The target is a nodulation protein from Hyphomicrobiales.

Target sequence: MDRGILAAIRLLPNHKKSIQELILRNGDFRTLCTDLVEAEAALERWENSKSPNKEAHCAEYRLIIIGLEAEIRQTFHDK

Starting antibody Fv, with heavy (HC) and light (LC) chains each numbered sequentially: VH: QITLKESGPTLVKPTQTLTLTCTVSGFSVIYYAVHWIRQPPGKALEWLGVISPIGDTDYNAAFMSRLTITKDNSKNQVVLTMNNMDPVDTATYYCARTRGTRLFADYWGQGTLVTVSS VL: DIQMTQSPSSLSASVGDRVTITCKASQDISNNLAWYQQKPGKAPKLLIYDASFRETGVPDRFSGSGYGTDFTFTISSLQPEDIATYFCQQSLEYPLTFGQGTKLEIK

Predicted starting complex, target first:
């Protein structure tokens, strides 16, 4: 299972079928989903880090994730 | 609609300080990094710097002694300040956003030409 | 800093021709390479990211390839509206750096 598909389904469980179809035909949507997976993974790595910069990096990735989630949700808002 | 628009003076005298404002719509500067990039007439693009979602900045070393980037989250604006302008700084100045964790710009402002002359 | 060297600096071709532009990075950047189109008096427009992925709305005739240090941008069948300057940009690290551009003209 594509990790981008799984991340988008977690975000929008009522749109599973539409997500699977859209990822196949829309490269920008696929890249948004991939970017979300990468940002979540980066956040997890920083959350588990012992670096003194941990808190700043975690704060940064949490904001990036919110922005990506908003763009992904906007793809499925009513039009 | 995602848009960015640069505004500010188009003519600056040598030694003066340039202040440009990037006003964005369709996304929030709270969640997206915004970059300043310039293009001297007929020349390559030059990256000036970036302000991150949390407000951290990174500057091109060639300009960092006279360059400041700030933002106002509530106004959705990013501000470039560049001191001690010189005729070689004549260029079109762009603001641009990057997507997610990537370092390529998916949306650019239309740009504003700033001429530095006596 | 990572230097981007682009060739040729200018190119003239006929409608329908295949056009190839190359970009070389001074160090390994994996697939972290973008291509932009800039028409006179306009901002750059993103065409290709991560070396080979087209931005939405970009026609199929535009493609990119490469990995590491050597990258290629291709227009498979040149159209009149493709008159522009094309730039590569490494997207690996700050400072972001751009190729000097290739000015493409139709003859």
């Amino acid at each position: 299972m594509d990790r981008g598909i799984l991340a988008a389904i977690r975000l929008l469980p009522n749109h599973k079928k539409s997500i699977q179809e859209l990822i196949l035909r829309n490269g920008d949507f696929r890249t948004l989903c991939t970017d979300l997976v990468e940002a979540e993974a980066a956040l997890e790595r920083w959350e588990n880090s012992k670096s003194p910069n941990k808190e700043a990096h975690c704060a940064e990735y949490r904001l990036i994730i919110i922005g990506l989630e908003a763009e992904i949700r906007q793809t499925f808002h009513d039009k | 609609q995602i848009t960015l628009k640069e505004s500010g003076p188009t003519l600056v005298k040598p030694t003066q300080t340039l202040t440009l404002t990037c006003t964005v719509s369709g996304f929030s500067v709270i969640y997206y990094a915004v970059h300043w990039i310039r293009q001297p007439p007929g020349k390559a693009l030059e990256w000036l710097g970036v302000i991150s979602p949390i407000g951290d900045t990174d500057y091109n070393a060639a300009f960092m002694s006279r360059l400041t980037i700030t933002k106002d989250n509530s106004k959705n604006q990013v501000v470039l300040t560049m001191n001690n302008m010189d005729p070689v700084d004549t260029a079109t100045y762009y603001c641009a956003r990057t997507r997610g964790t990537r370092l390529f710009a998916d949306y650019w402002g239309q740009g504003t030409l700033v001429t530095v002359s006596s | 800093d990572i230097q981007m060297t682009q060739s040729p600096s200018s190119l003239s071709a006929s409608v329908g021709d295949r056009v190839t532009i190359t970009c070389k990075a001074s160090q390994d950047i994996s697939n972290n390479l973008a291509w932009y189109q800039q028409k006179p008096g306009k901002a750059p427009k993103l065409l290709i990211y991560d070396a080979s992925f087209r931005e939405t709305g970009v026609p199929d005739r535009f493609s990119g390839s490469g990995y590491g240090t050597d990258f290629t941008f291709t227009i498979s069948s040149l159209q009149p509206e493709d008159i522009a300057t094309y730039f590569c940009q490494q997207s690996l690290e700050y400072p972001l750096t751009f190729g000097q551009g290739t000015k493409l003209e139709i003859k």

Every structure and binding outcome described here is a computed prediction, not a measurement.

Problem: How does HC R97K compare with its parent, the starting design?

Solution: HC R97K is predicted to weaken binding greatly. In the parent, HC Arg97 of CDR-H3 forms a salt bridge with target Glu71, whereas the variant cannot be placed reliably on the target. Lysine keeps the positive charge, so the site probably also depends on arginine's reach or its broad, hydrogen-bonding guanidinium group.

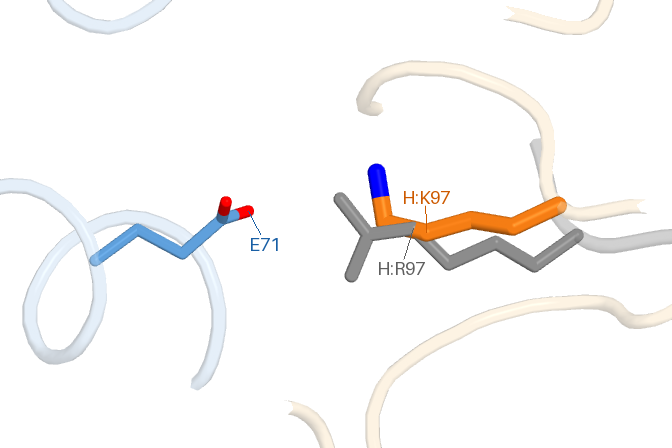
HC R97K beside target Glu71, with the old side chain gray, the new one orange and the target blue. Only one of the repeated predictions is pictured each time, with dashes for its possible hydrogen bonds; the discussion ignores those that don't recur across predictions.

Problem: What does HC R102H do?

Solution: HC R102H ranks about level with the parent, which is retained. HC Arg102 in CDR-H3 rests against target Asp35 and forms salt bridges to it and target Glu38. Histidine instead hydrogen-bonds to Asp35, which may be an adequate substitute. Elsewhere, the CDR-H2 hydrogen bonds to target Glu60 and the packing of LC Tyr49 against target Thr31 disappear without evident net cost.

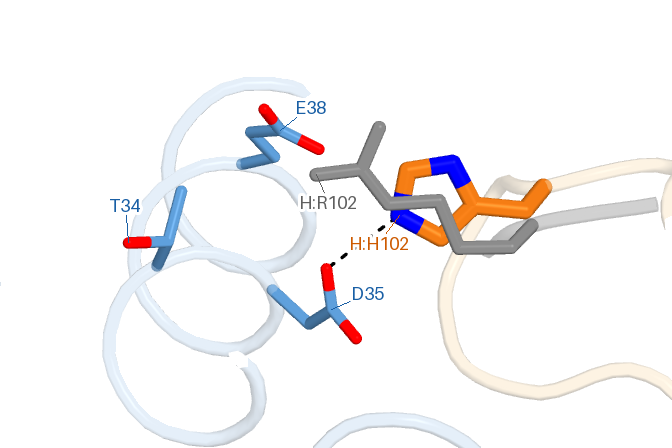
HC R102H with target Thr34, Asp35 and Glu38.

Problem: How does HC R102N fare at the same position?

Solution: HC R102N ranks lower and is set aside. No dependable bound model shows what replaces the salt bridges to target Asp35 and Glu38. Since histidine is tolerated, lost charge is unlikely to be the whole explanation; asparagine may be too short to reach these carboxylates.

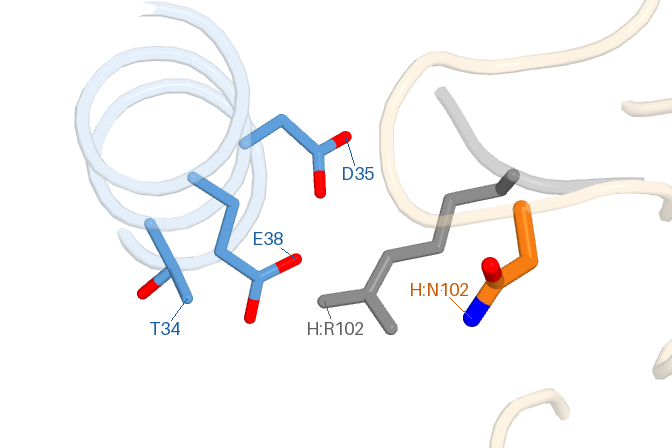
HC R102N laid onto the parent's pose, near target Thr34, Asp35 and Glu38.

Problem: What follows from HC I30A + HC T101L?

Solution: The pair is strongly favored by the calculation and becomes the parent. HC position 30, in CDR-H1, only grazes target Leu63 before and after. In CDR-H3, HC Thr101 lies against target Ala39, Tyr61 and Ile64, while leucine meets target Glu38 and Tyr61. HC Ile54 also gains contact with target Leu63, although HC Asp56 now sits near the similarly charged target Glu60. A larger nonpolar side chain plausibly suits the Tyr61 ring, but neither mutation is tested alone.

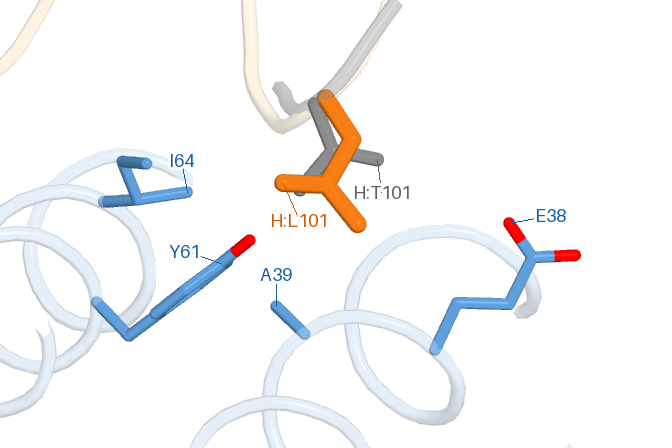
HC T101L among target Glu38, Ala39, Tyr61 and Ile64.

Problem: Where does HC Y31V + HC P53I rank?

Solution: This variant ranks far below the parent and is dropped. HC Tyr31 covers target Leu63, Ile66 and Gly67, and HC Pro53 in CDR-H2 fits against target Glu60 and Leu63. The variant's contacts are uncertain. Valine offers less surface than an aromatic ring, and isoleucine lacks proline's backbone constraint, so either could be responsible.

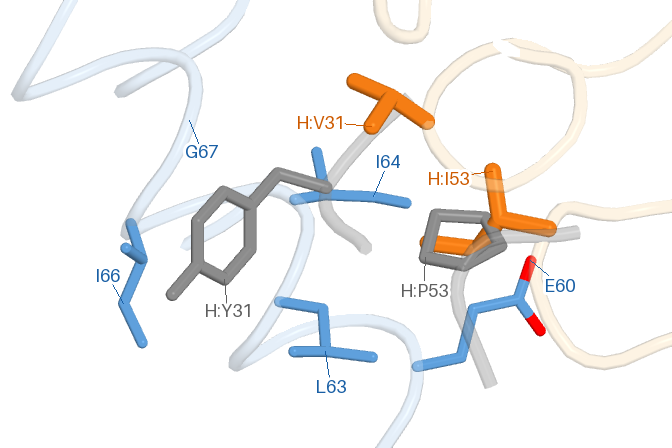
HC Y31V + HC P53I with target Glu60, Leu63, Ile64, Ile66 and Gly67.

Problem: What is the effect of HC S52D + HC P53L?

Solution: The combination comes out far behind in the prediction, leaving the parent in place. HC Ser52 hydrogen-bonds to target Glu60, which HC Pro53 also touches. Aspartate could repel that carboxylate and leucine could distort CDR-H2, but without a trustworthy pose both ideas remain inferences.

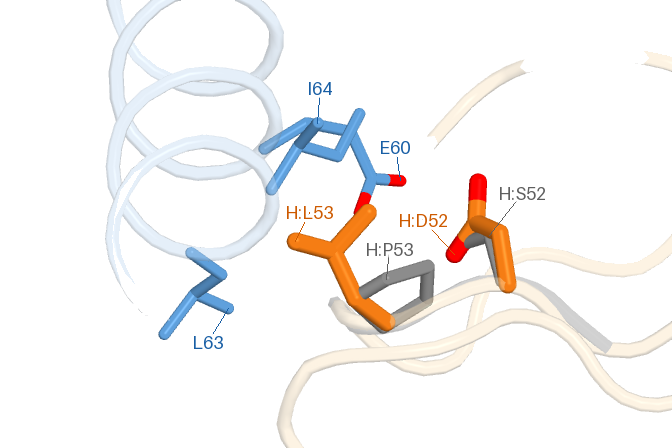
HC S52D + HC P53L superimposed on the parent's pose, with target Glu60, Leu63 and Ile64.

Problem: How does HC A30Y + LC Y49M compare with the parent?

Solution: It is disfavored by the calculation and is not kept. HC Tyr30 settles against target Leu63, which alanine only brushes. At LC framework position 49, methionine preserves packing with target Thr31 but loses tyrosine's hydrogen bond to it. HC Ser52 and the HC Ile54 backbone also lose their bonds to target Glu60. These polar losses may outweigh the added packing, which includes HC Ile54 on target Ala56 and HC Arg99 on target Leu68.

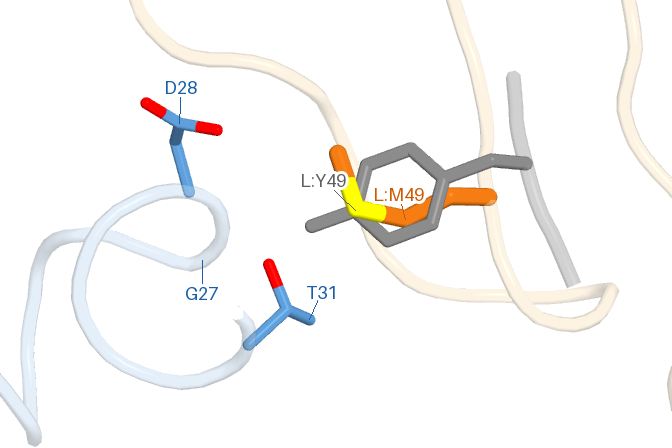
LC Y49M near target Gly27, Asp28 and Thr31.

Problem: What happens with HC P53L + HC D106N?

Solution: Together they are computed to be highly unfavorable, and both are discarded. In the parent, HC Pro53 contacts target Glu60 and Leu63, while HC Asp106 in CDR-H3 has no consistent target partner. The variant has no well-defined placement. Every replacement of this proline fares poorly, suggesting that it matters, though each comes with a second mutation.

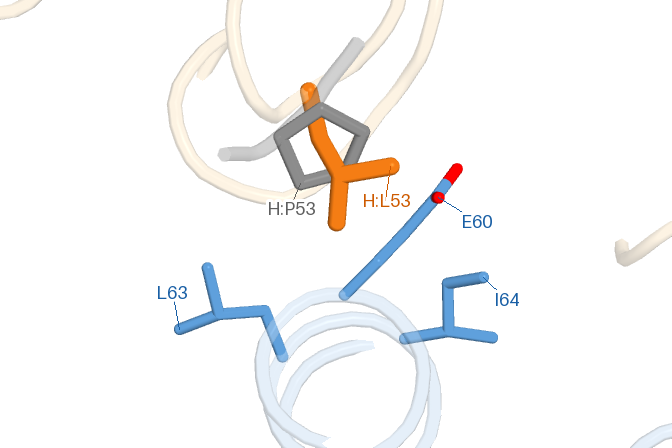
HC P53L beside target Glu60, Leu63 and Ile64.

Problem: How does the design respond to HC G100W?

Solution: HC G100W ranks far lower, so glycine stays. HC Gly100 in CDR-H3 makes only glancing contact with target Ile64 and Leu68, and tryptophan yields no credible complex. There may be no room for an indole ring, or the loop may need a backbone shape that glycine adopts most easily.

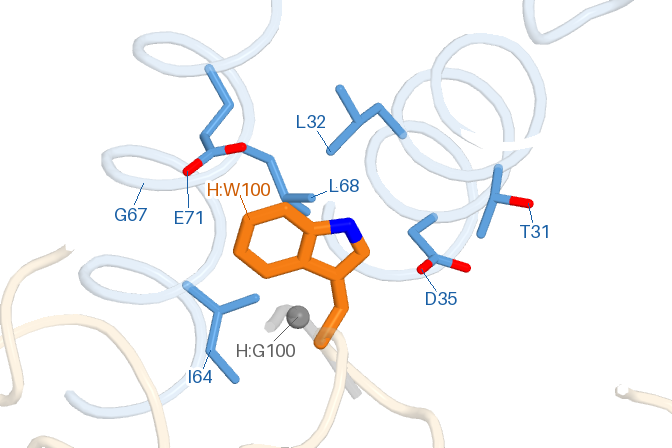
HC G100W with target Thr31, Leu32, Asp35, Ile64, Gly67, Leu68 and Glu71.

Problem: What does the calculation make of HC R99G?

Solution: It strongly disfavors HC R99G, and arginine is retained. In the current parent, HC Arg99 of CDR-H3 leans against target Leu32; how the variant would sit is unresolved. Glycine removes both packing surface and a positive charge near target Asp28 and Asp35, and it may also loosen the loop.

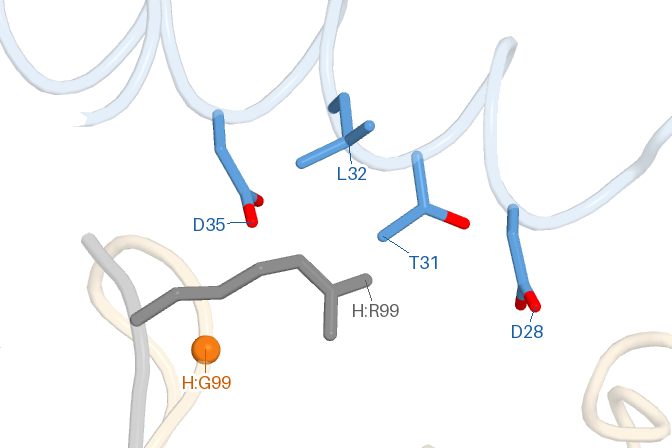
HC R99G laid onto the parent's pose, with target Asp28, Thr31, Leu32 and Asp35.

Problem: Where does HC Y32H stand?

Solution: HC Y32H leaves predicted binding essentially unchanged and is not adopted. HC Tyr32 in CDR-H1 lies over target Gly67, hydrogen-bonding to its backbone and to target Glu71. Histidine keeps the packing without either bond, while HC Leu101 gains contact with target Ile64. A flat ring over the helix's glycine may matter more than the bonds.

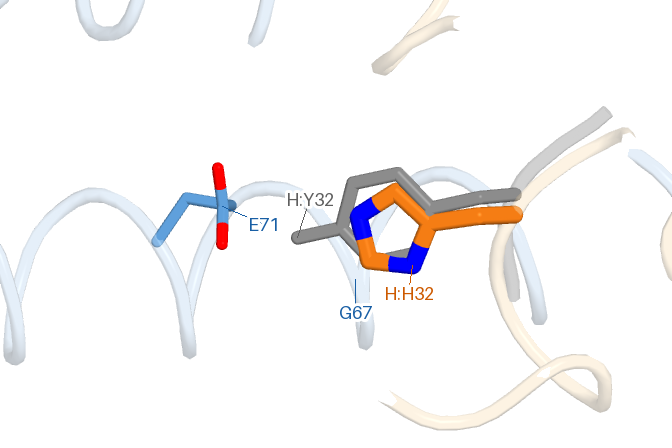
HC Y32H next to target Gly67 and Glu71.

Problem: What is the result of LC T56I?

Solution: LC T56I comes out roughly even in the prediction, so threonine remains. LC Thr56 in CDR-L2 both touches and hydrogen-bonds to target Asp28. Isoleucine, also branched but lacking a hydroxyl, keeps only the packing. A new salt bridge from HC Arg99 to the same aspartate may compensate.

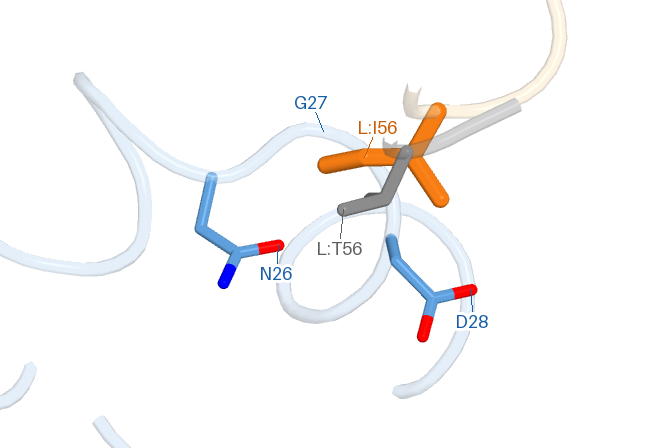
LC T56I with target Asn26, Gly27 and Asp28.

Problem: How does HC S52T fare?

Solution: HC S52T is computed to be about neutral, and the parent stands. Serine and threonine both hydrogen-bond to target Glu60 from this CDR-H2 position. The shared hydroxyl appears to do the work, with the extra methyl group adding little.

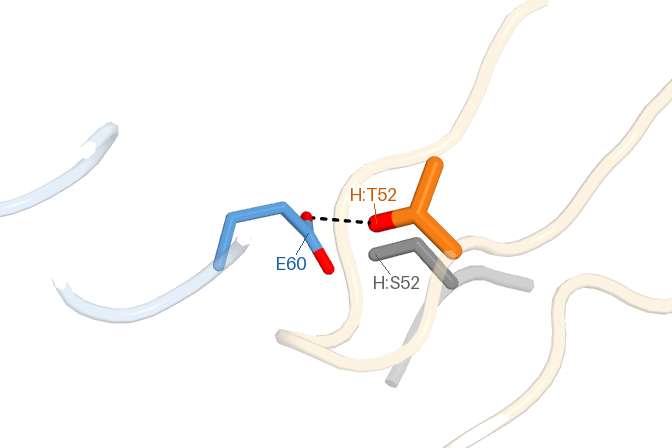
HC S52T beside target Glu60.

Problem: What is the effect of HC R102L?

Solution: HC R102L is predicted to weaken binding sharply and is rejected. The parent's arginine packs and forms a salt bridge with target Asp35, while the variant gives no reliable pose. Leucine can offer a carboxylate neither charge nor a hydrogen bond. Taken with histidine and asparagine, this suggests a need for a polar donor with enough reach.

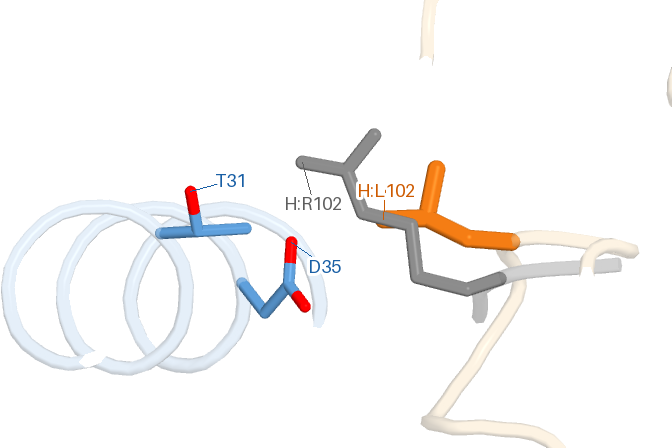
HC R102L superimposed on the parent's pose, near target Thr31 and Asp35.

Problem: What happens with LC E55F?

Solution: LC E55F is predicted to strengthen binding greatly and is carried forward. LC Glu55 in CDR-L2 holds a negative charge close to target Asp28, whereas phenylalanine packs against that residue. Relief of repulsion probably helps, as may the added surface. HC Arg99 now forms a salt bridge to target Asp28, HC Tyr32 presses against target Glu71, and HC Leu101 shifts from target Glu38 to Ile64. Packing is lost between HC Tyr31 and target Gly67 and between HC Arg102 and target Asp35.

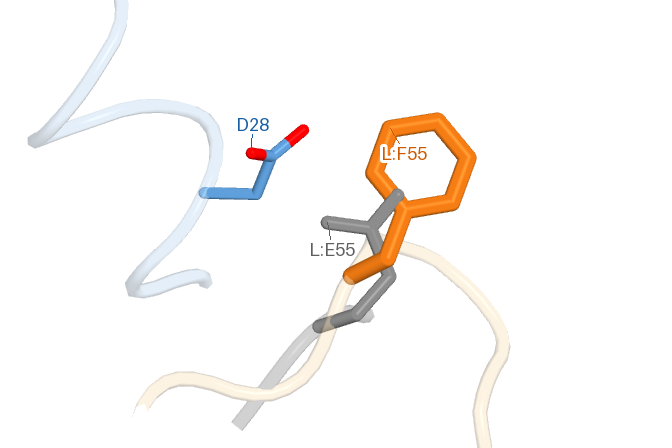
LC E55F next to target Asp28.

Problem: Where does HC I54V + LC Y49K rank?

Solution: The pair ranks lower than the new parent and is not kept. In CDR-H2, valine preserves isoleucine's contacts with target Ala59, Glu60 and Leu63. LC Tyr49 packs and hydrogen-bonds with target Asp28 and Thr31; lysine keeps the Thr31 contacts but meets Asp28 through a salt bridge. HC Arg99 gains a salt bridge to target Glu71 and HC Arg102 regains packing on target Asp35, while HC Leu101 leaves target Ile64. These contacts do not clearly explain the decline, though losing the aromatic ring may contribute.

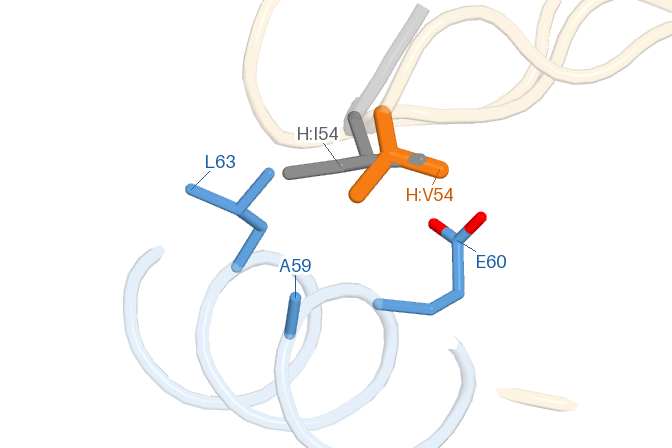
HC I54V with target Ala59, Glu60 and Leu63.

Problem: What does LC F53I do?

Solution: LC F53I comes out ahead in the prediction and joins the parent. Phenylalanine at this CDR-L2 position has no persistent target contact, whereas isoleucine nestles against target Gly27. LC Thr56 gains hydrogen bonds to target Asp28, including a backbone bond, while LC Tyr49 loses its bond to target Thr31. The smaller side chain may let the loop fit more closely at the start of this helix.

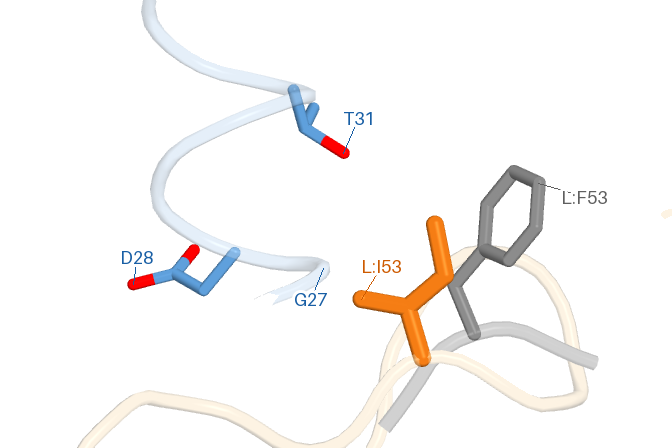
LC F53I near target Gly27, Asp28 and Thr31.

Problem: How does HC I54T compare with the parent?

Solution: HC I54T ranks about the same, so isoleucine stays. Threonine still touches target Ala59 and Glu60 but gives up target Leu63 and the backbone hydrogen bond to Glu60. That glutamate also loses its bond with HC Ser52 and its packing with HC Pro53. The contacts do not explain why these losses cost so little.

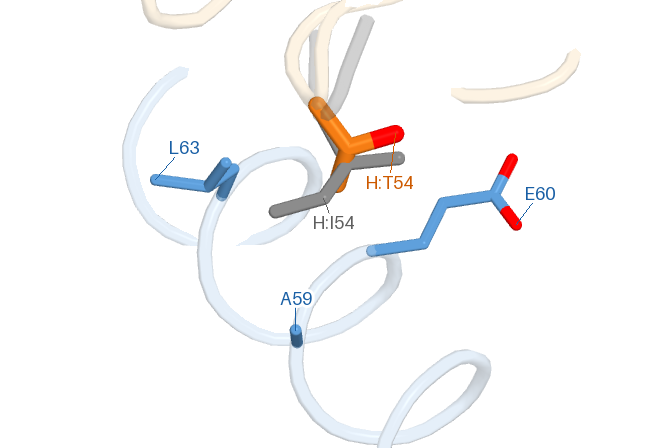
HC I54T beside target Ala59, Glu60 and Leu63.

The best design overall carries HC I30A + HC T101L + LC F53I + LC E55F. It ranks far higher than the start, and its interface is predicted with confidence.

Final sequence: VH: QITLKESGPTLVKPTQTLTLTCTVSGFSVAYYAVHWIRQPPGKALEWLGVISPIGDTDYNAAFMSRLTITKDNSKNQVVLTMNNMDPVDTATYYCARTRGLRLFADYWGQGTLVTVSS VL: DIQMTQSPSSLSASVGDRVTITCKASQDISNNLAWYQQKPGKAPKLLIYDASIRFTGVPDRFSGSGYGTDFTFTISSLQPEDIATYFCQQSLEYPLTFGQGTKLEIK

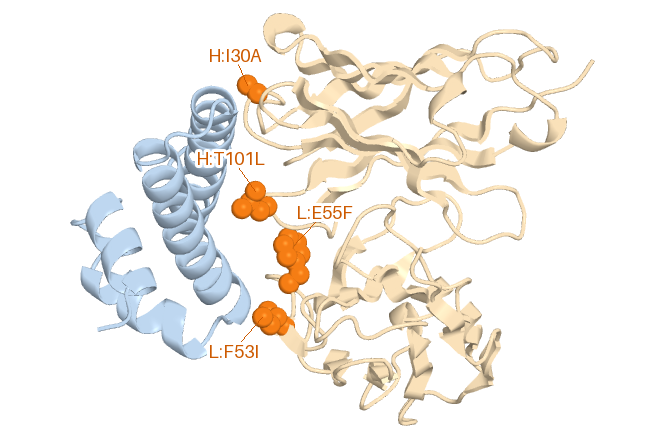
The final complex, with the target pale blue, the binder pale orange and side chains that differ from the start as orange spheres.

Against this target, the predictions favor a binder that meets acidic residues with positive charge and covers the neighboring helical surface with nonpolar groups. CDR-H3 supplies the charge: HC Arg97, Arg99 and Arg102 pair with target Glu71, Asp28 and Asp35, respectively. Lysine is a poor substitute at HC 97, as is glycine at HC 99, while HC 102 accepts histidine but not asparagine or leucine.

For packing, the favored arrangement has HC Leu101, introduced together with HC Ala30, on target Tyr61 and Ile64, a ring at HC 32 over target Gly67, and HC Tyr31 and Pro53 on target Leu63. Around target Gly27, Asp28 and Thr31, it uses the uncharged LC Tyr49, Ile53 and Phe55. There is some latitude at HC 52 and 54, which accept threonine, and at LC 56, which accepts isoleucine.

The predictions argue against an acidic side chain facing target Asp28 and against bulk at HC Gly100. With less certainty, because the evidence comes from paired mutations, they also discourage aspartate at HC 52 and replacing HC Tyr31, HC Pro53 or LC Tyr49.